Changing a nanobody against glycine cleavage system H protein

The nanobody covers a mixed surface on its target, the glycine cleavage system H protein of a protostome animal. The patch takes in a loop rich in hydrophobic residues, neighbouring strands, and a helical region with several charged side chains near the C-terminus. All structures and binding effects here come from calculation, with none measured in the laboratory.

Target sequence: MLQFRVLSRLSSFYQTAPFTDISSTPTLLFVDVRYSNRHEWVKVERNICTVGLSEYASKQLGDVVYIELPQIDAKLHKDDEVGVVESVKAATELYSPVGGTVKHINTKVVDKPSLLNKSPQDDGWLFKLELSSPEEVDSLMTASEYKDFLDSDEC

Starting nanobody: QVQLQESGGGLVQAGGSLRLSCAASGTILYKRQVGWYRQAPGKERELVAGINSDDETLYADSVKSRFTISRDNAKNTVYLQMNSLKPEDTAVYYCAAAILSEGYKEYWGQGTQVTVSS

Predicted starting complex, target first:
Amino acid sequence: MLQFRVLSRLSSFYQTAPFTDISSTPTLLFVDVRYSNRHEWVKVERNICTVGLSEYASKQLGDVVYIELPQIDAKLHKDDEVGVVESVKAATELYSPVGGTVKHINTKVVDKPSLLNKSPQDDGWLFKLELSSPEEVDSLMTASEYKDFLDSDEC
Amino acid sequence: QVQLQESGGGLVQAGGSLRLSCAASGTILYKRQVGWYRQAPGKERELVAGINSDDETLYADSVKSRFTISRDNAKNTVYLQMNSLKPEDTAVYYCAAAILSEGYKEYWGQGTQVTVSS
């Protein structure tokens, strides 16, 4: 039995050795999550980057009551303020951890903001971008680095 | 520029062990998905093992329990420990890393020969 069931979503990931074929699409063996120091997460699937808030951020916010998301087709830059998340305790700005063009927003989380609390790492995603600068994803923390960040005084 | 270099291949008796190394320059391997692949003469290259930035691992069924992928972040190196080797493990072994910042480009090493004699 394979150790990584998520690999079923990446069914084209195993390829023959095309050493001289520079036109080949890269194969990803896993679905990785990256994190910003503002507790946004990022997943890249094909050319689409999904953005959300981490479980830690969701817990720190408490009960979320209102979410404002960027407009579809907006062109964002890394660290742009793009929306608002409000909880019973506070309001905070929503930033984009990477640059790109907004392709989708999660209307379900706008209609029912508590979804961000219930499923922050899955159904509580916020918006999707077509990346303009993929290298910005590489600069974000891995899950292991984020865990260390959460254990530090700087989180 | 990204370079990957395999080492540790050679000739070994059946039942023996080898440890392959994949050392990198121009990229930080612990931020990458890294795979070990092998290709025997006249056969297609096949995935042997993979590891990601969270130490999640995967293995081909033919090597499960005998091979272990690991990494040493301080040395920027990924390893393949191969135990209980069989003649059918004879192949050229390659490491590869996916790099997102260049349009999800894969970088490959030159390969290292592993020969398992009966």
């Amino acid at each position: 039995m394979l150790q990584f069931r998520v690999l079923s979503r990446l069914s084209s990931f195993y390829q023959t050795a095309p050493f001289t074929d520079i036109s080949s699409t890269p194969t990803l063996l896993f679905v990785d999550v990256r994190y910003s120091n503002r507790h946004e997460w990022v997943k890249v699937e094909r050319n689409i980057c999904t953005v959300g808030l981490s479980e830690y951020a969701s817990k720190q916010l408490g009960d979320v009551v209102y979410i404002e998301l960027p407009q579809i087709d907006a062109k964002l830059h890394k660290d742009d303020e793009v929306g608002v998340v409000e909880s019973v305790k506070a309001a905070t700005e929503l930033y984009s951890p990477v640059g790109g063009t907004v392709k989708h927003i999660n209307t379900k989380v706008v209609d029912k903001p508590s979804l961000l609390n219930k499923s922050p790492q899955d159904d509580g995603w916020l918006f999707k971008l077509e990346l303009s600068s993929p290298e910005e994803v590489d600069s974000l923390m891995t899950a292991s680095e984020y865990k260390d960040f959460l254990d530090s005084d700087e989180c | 520029q990204v370079q990957l270099q395999e080492s540790g291949g050679g000739l070994v008796q059946a039942g023996g062990s080898l440890r392959l190394s994949c050392a990198a320059s121009g990229t930080i391997l612990y931020k990458r998905q890294v795979g070990w692949y092998r290709q025997a003469p006249g056969k297609e290259r096949e995935l042997v093992a993979g590891i990601n930035s969270d130490d999640e691992t995967l293995y081909a069924d033919s090597v499960k329990s005998r091979f272990t992928i690991s990494r040493d972040n301080a040395k920027n190196t990924v390893y393949l420990q191969m135990n209980s080797l069989k003649p059918e493990d004879t192949a050229v072994y390659y490491c590869a890393a996916a790099i997102l910042s260049e349009g999800y480009k894969e970088y490959w090493g030159q390969g290292t020969q592993v020969t398992v004699s009966s």

Numbering runs sequentially along each chain and follows no antibody scheme. Changes are always in the nanobody, and each candidate is compared with the parent sequence, the best design up to that point.

1. Q: What follows from Y to R at position 30, K to I at 31, V to A at 34 and E to Y at 106? Nanobody Y30 hydrogen-bonds to target E145, K31's backbone bonds to target R34, V34 grazes target L29, and E106 rests on target P26 and T27. A: The candidate is predicted to bind more weakly. No reliable pose emerges, so contacts cannot explain the loss or single out a change.

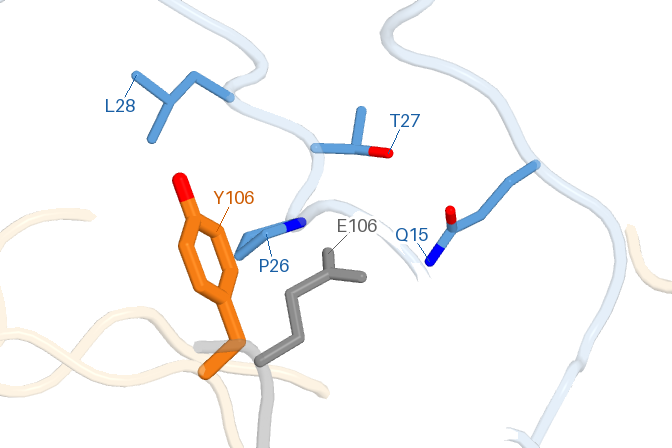
E to Y at position 106, laid onto the parent's pose near target P26 and T27, with the old side chain gray, the new one orange and target residues blue. Dashes in these pictures mark polar contacts in a single prediction; the description keeps to bonds found in a majority of the models.

2. Q: What about E to W at position 106 alone, where the CDR3 glutamate meets target P26 and T27? A: This is a better predicted binder and becomes the parent sequence. W106 lies against target T25, P26, L28 and L29 and hydrogen-bonds to the P26 backbone. A broad ring probably suits this largely nonpolar stretch better than a carboxylate does.

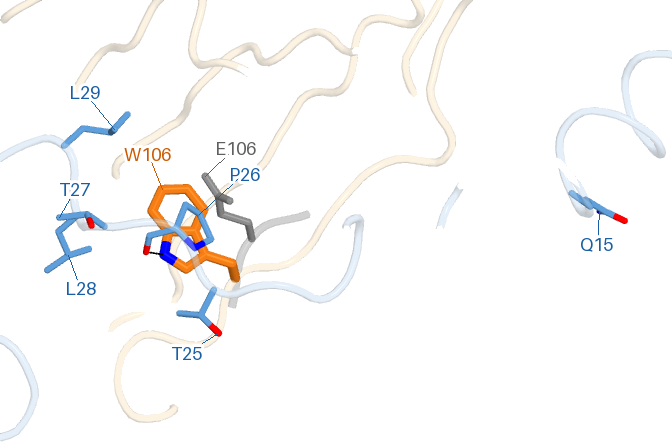
E to W at position 106, with target T25, P26, L28 and L29.

3. Q: How does Y to R at position 107 fare, at a CDR3 site with no steady target contact? A: Predicted binding is about the same, and the parent stays. The arginine also finds no lasting partner, which may explain the indifference.

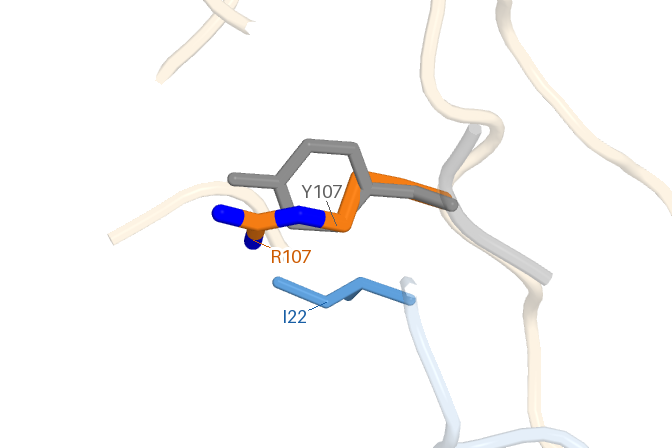
Y to R at position 107, with target I22.

4. Q: What does Y to W at position 104 do, where the CDR3 tyrosine sits against target L28, V44 and R46? A: The score is essentially level, so the change is dropped. The pose shifts, W104 keeps only L28, and nanobody L100 gains target P134. Gains and losses may cancel.

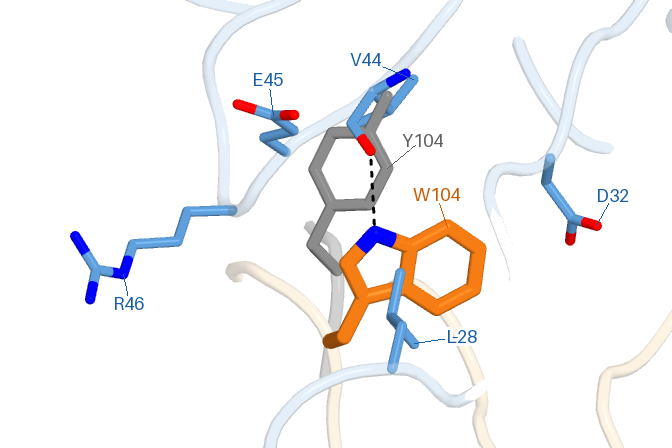
Y to W at position 104, with target L28, V44 and R46.

5. Q: How do R to K at position 32, G to I at 35, N to D at 52 and D to N at 54 combine? Nanobody R32 forms a salt bridge with target D138, G35 grazes target L29, N52 touches target F30, and D54 touches target A143 and hydrogen-bonds to S144. A: Together they are expected to hurt. K32 keeps the bridge, I35 meets L29 and D52 stays on F30, but N54 trades the S144 bonds for one to the A143 backbone. Nanobody S53 also loses target T142, and W106 loses L29. These losses may outweigh the gains, though no change is isolated.

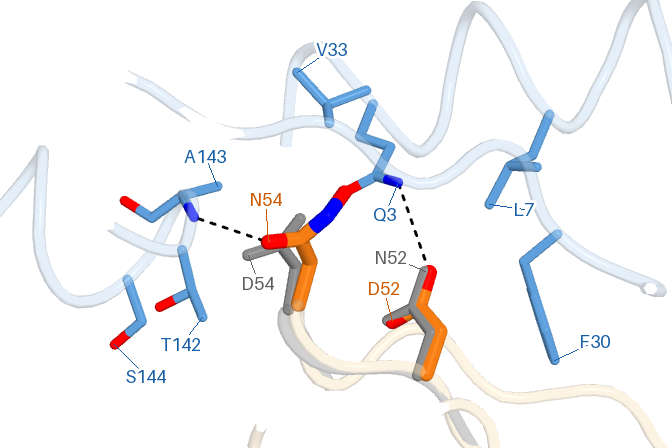
D to N at position 54 and N to D at 52, with the old binder laid onto the new pose near target F30, A143 and S144.

6. Q: What comes of Q to N at position 33, N to Y at 52, E to I at 56 and W to I at 106? Nanobody Q33 rests on target L28 and F30 and hydrogen-bonds to the L29 and F30 backbone. Nanobody N52 and E56 touch F30, and W106 covers target T25, P26, L28 and L29. A: The candidate is a far poorer predicted binder, with no dependable pose. All four changes disturb contacts with one target loop, and their effects cannot be separated.

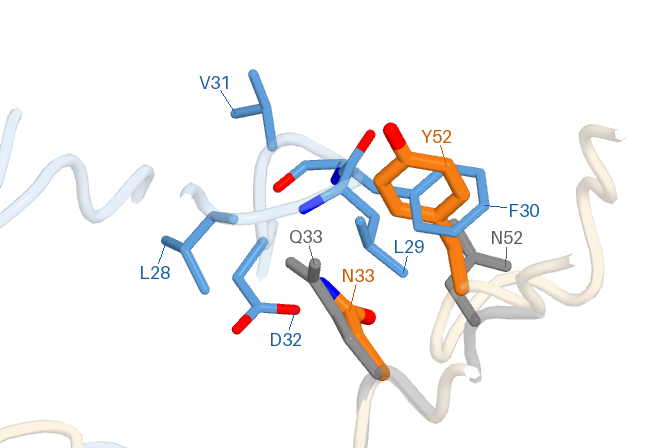
Q to N at position 33 and N to Y at 52, laid onto the parent's pose near target L28, L29 and F30.

7. Q: What is the effect of K to R at position 31 with S to D at 53? In CDR1, K31 bonds to target R34 through its backbone, and in CDR2, S53 touches target T142. A: The pair is predicted to bind more tightly and is carried forward. R31 forms a salt bridge with target E145, touches T142 and hydrogen-bonds to the backbone of target D138 and L140. D53 adds hydrogen bonds with target A143 and S144, while nanobody D54 gains a salt bridge to target K147. This polar network apparently outweighs the like charges of target R34 near R31 and target D32 near D53. The two changes share the credit.

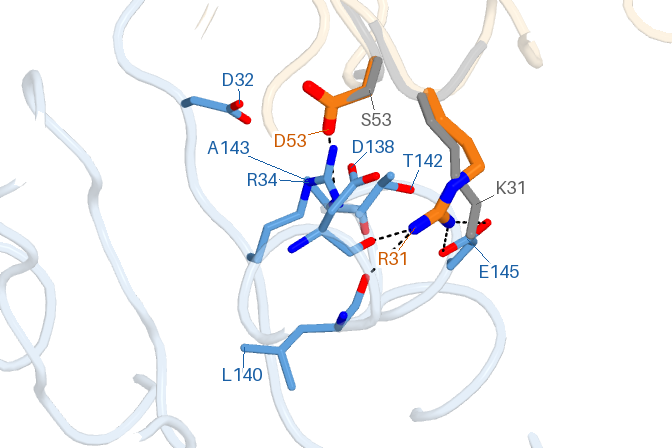
K to R at position 31 and S to D at 53, with the old binder laid onto the new pose near target D138, T142 and E145.

8. Q: How does N to F at position 52 fare, where the CDR2 asparagine lies against target F30? A: It is predicted to bind much more weakly, and no trustworthy pose results. There may be too little room for a ring, which would also fit the tyrosine in candidate 6.

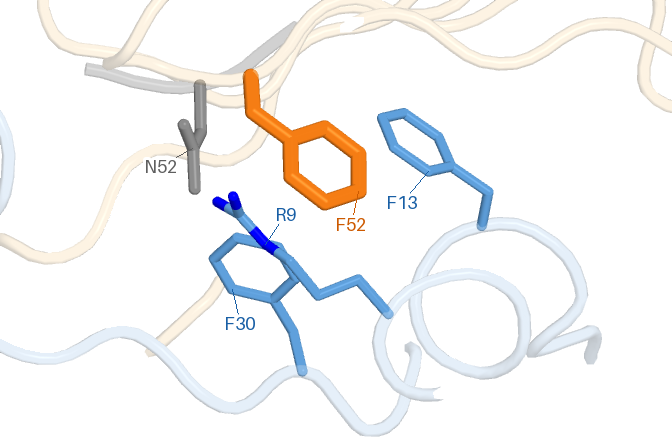
N to F at position 52, with target F30.

9. Q: What about Q to D at position 33, the CDR1 residue that touches target L28 and F30 and bonds to the L29 and F30 backbone? A: The candidate is far inferior by the score and has no convincing pose. Aspartate, like the asparagine in candidate 6, may be too short to reach that backbone. It also cannot donate a side-chain hydrogen bond.

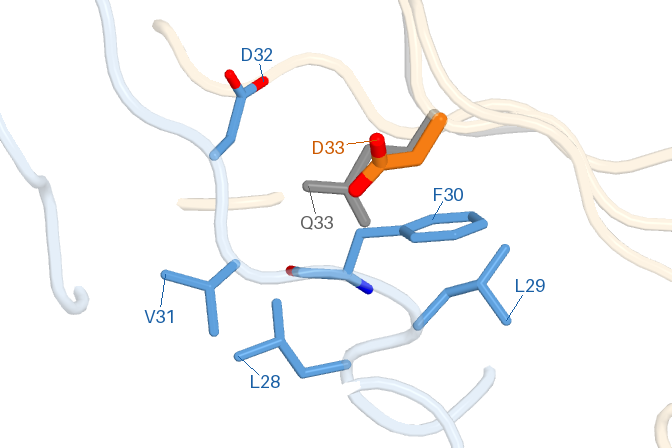
Q to D at position 33, with target L28, L29, F30 and D32.

10. Q: What does E to Y at position 102 do, given that this CDR3 glutamate has no steady target contact? A: The change is expected to help and joins the parent sequence. Y102 settles against target N47, L131 and P134, and in the shifted pose nanobody D53 gains hydrogen bonds to target T142 and the S144 backbone. The ring probably covers surface that the glutamate leaves unused.

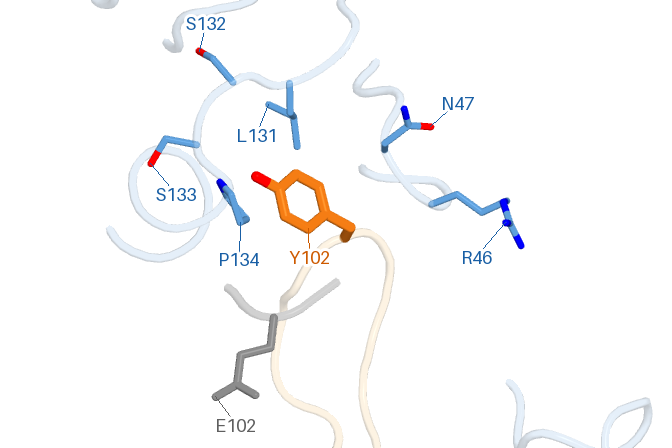
E to Y at position 102, with the old binder laid onto the new pose near target N47, L131 and P134.

11. Q: How do Y to W at position 104 and Y to R at 107 behave together? Nanobody Y104 now touches target L28 and D32 and hydrogen-bonds to D32, while Y107 has no stable partner. A: This is a much poorer predicted binder. W104 leaves D32 to lie against target L28, V44 and R46, and R107 stays free. Nanobody D53 and D54 lose contacts with target T142, S144 and K147. Each change is neutral alone in an earlier parent, so the shifted pose may be responsible.

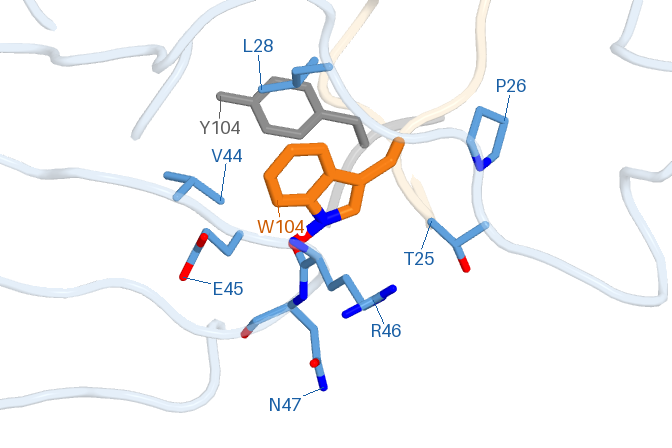
Y to W at position 104, with target L28, V44 and R46.

12. Q: What does N to F at position 52 do in the current parent, where the asparagine still touches target F30? A: Again it is expected to hurt badly, with no reliable pose. The repeat supports the inference that this site is too tight for a ring.

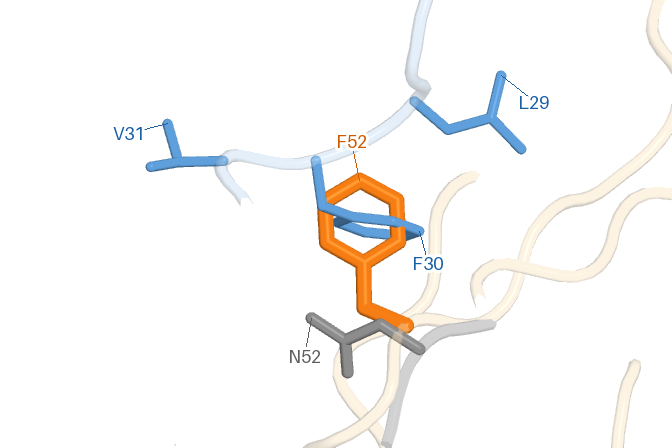
N to F at position 52, laid onto the parent's pose near target L29, F30 and V31.

13. Q: What results from I to D at position 28, Y to W at 104, K to I at 105 and Y to R at 107? Of these nanobody residues, only Y104 has steady contacts, with target L28 and D32. A: The candidate is superior by the score and becomes the parent sequence. W104 touches target L28, D32 and V44 and hydrogen-bonds to the V44 backbone, while nanobody Y102 gains target S132. The other three new residues make no lasting contact. Only positions 28 and 105 differ from candidate 11, so one or both may act indirectly on the loops, but the contacts do not show how.

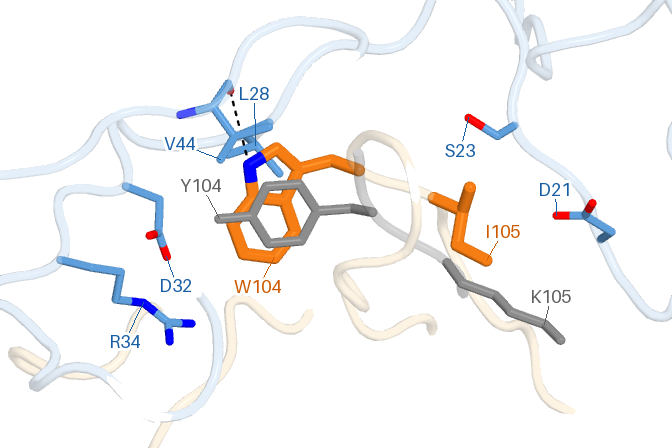
Y to W at position 104 and K to I at 105, with target L28, D32 and V44.

14. Q: What follows from A to I at position 98 with W to I at 104? Nanobody A98 grazes target L28, and W104 spans target L28, D32 and V44. A: The pair is predicted to bind far more weakly. I98 meets L28, I104 moves to target P26, T27 and L28, and nanobody L100 loses target V44, V137 and D138. Extra bulk at 98, the missing ring, or both may displace CDR3.

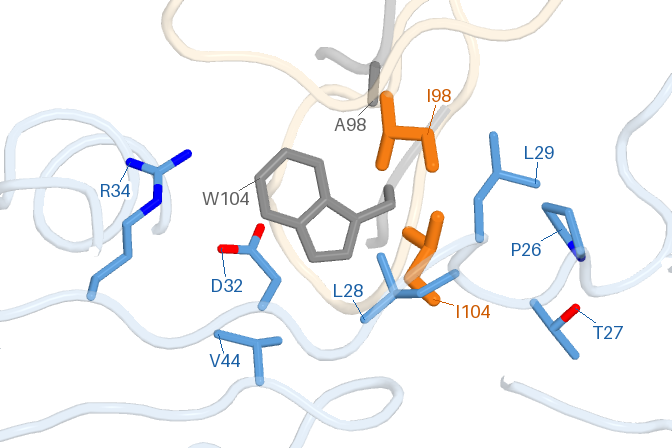
W to I at position 104 and A to I at 98, with target P26, L28, D32 and V44.

15. Q: How does T to V at position 57 fare, where the CDR2 threonine just brushes target F30? A: Predicted binding hardly moves, and the parent stands. The similarly sized valine only skims target L2 and F30, so the site probably contributes little.

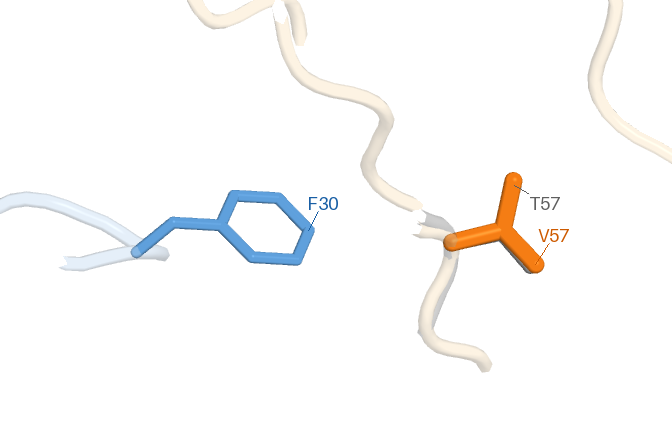
T to V at position 57, with the old binder laid onto the new pose near target F30.

16. Q: What comes of S to G at position 101 with W to I at 104? Nanobody S101 lightly touches target L131 and P134, and W104 rests on target L28, D32 and V44. A: The candidate is inferior by the score. G101 remains marginal, I104 reaches only target P26 and L28, and nanobody L100 loses V44 despite gains elsewhere. As in candidate 14, isoleucine seems unable to fill the ring's place, though glycine may also loosen the loop.

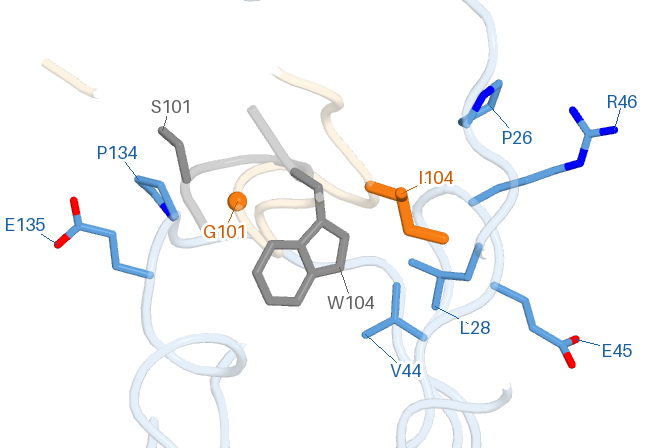
W to I at position 104 and S to G at 101, with target P26, L28, V44 and P134.

17. Q: How do R to N at position 32, D to N at 53, D to Y at 54 and Y to W at 102 combine? Nanobody R32 and D54 form salt bridges with target D138 and K147, D53 hydrogen-bonds to target T142 and S144, and Y102 touches target S132 and P134. A: They are expected to hurt greatly. N32 and W102 have no steady contacts, N53 barely reaches the target, and Y54 lies on target A143 and S144. Losing both salt bridges and the hydrogen bonds probably matters, though no change is isolated.

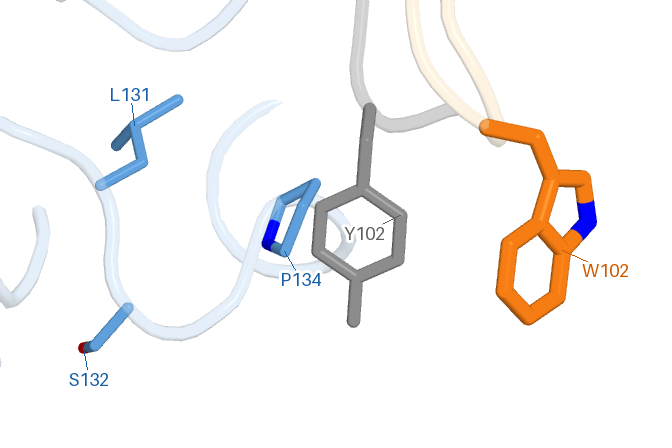
Y to W at position 102, with target L131, S132 and P134.

18. Q: What does A to Q at position 98 do, where the CDR3 alanine grazes target L28? A: It gives a far poorer predicted binder with no dependable pose. Taken with the isoleucine in candidate 14, this suggests room for only a small side chain.

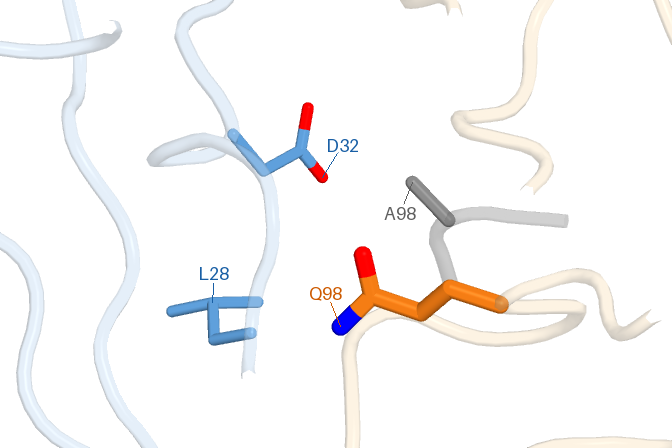
A to Q at position 98, with target L28 and D32.

The best design overall is candidate 13, which is predicted to bind far more tightly than the start and has a confidently modelled interface. It carries D28, R31, D53, Y102, W104, I105, W106 and R107.

Final nanobody: QVQLQESGGGLVQAGGSLRLSCAASGTDLYRRQVGWYRQAPGKERELVAGINDDDETLYADSVKSRFTISRDNAKNTVYLQMNSLKPEDTAVYYCAAAILSYGWIWRWGQGTQVTVSS

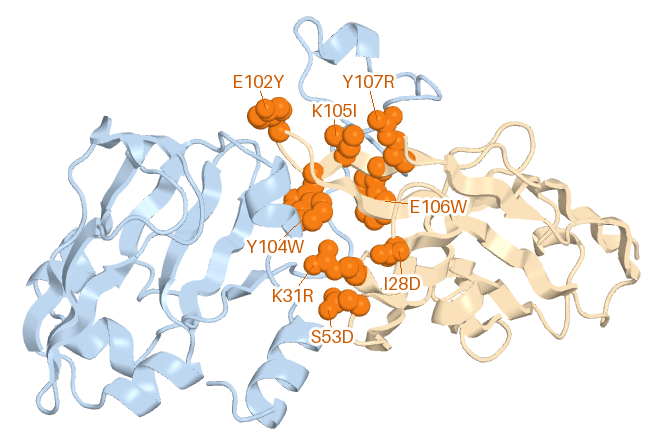
The whole final complex, with the target pale blue, the binder pale orange and side chains that differ from the start as orange spheres.

Against this target, the predictions favor nonpolar cover on the loop and matched charges on the helical region. Nanobody W106 covers target L28 and L29, Q33 bonds to that loop's backbone, and N52, E56 and L58 lie against target F30. Nanobody L100 and Y102 supply a hydrophobic side chain and a ring around target P134. Position 104 appears to need an aromatic residue, with tryptophan favored only alongside the other changes in candidate 13. On the polar side, nanobody R31, R32 and D54 pair with target E145, D138 and K147, respectively, while D53 hydrogen-bonds to target T142 and S144.

The predictions disfavor a ring at nanobody position 52, a shorter side chain at 33 and added bulk at 98. Combinations that put isoleucine at 104 or strip the charges from 32, 53 and 54 also score poorly.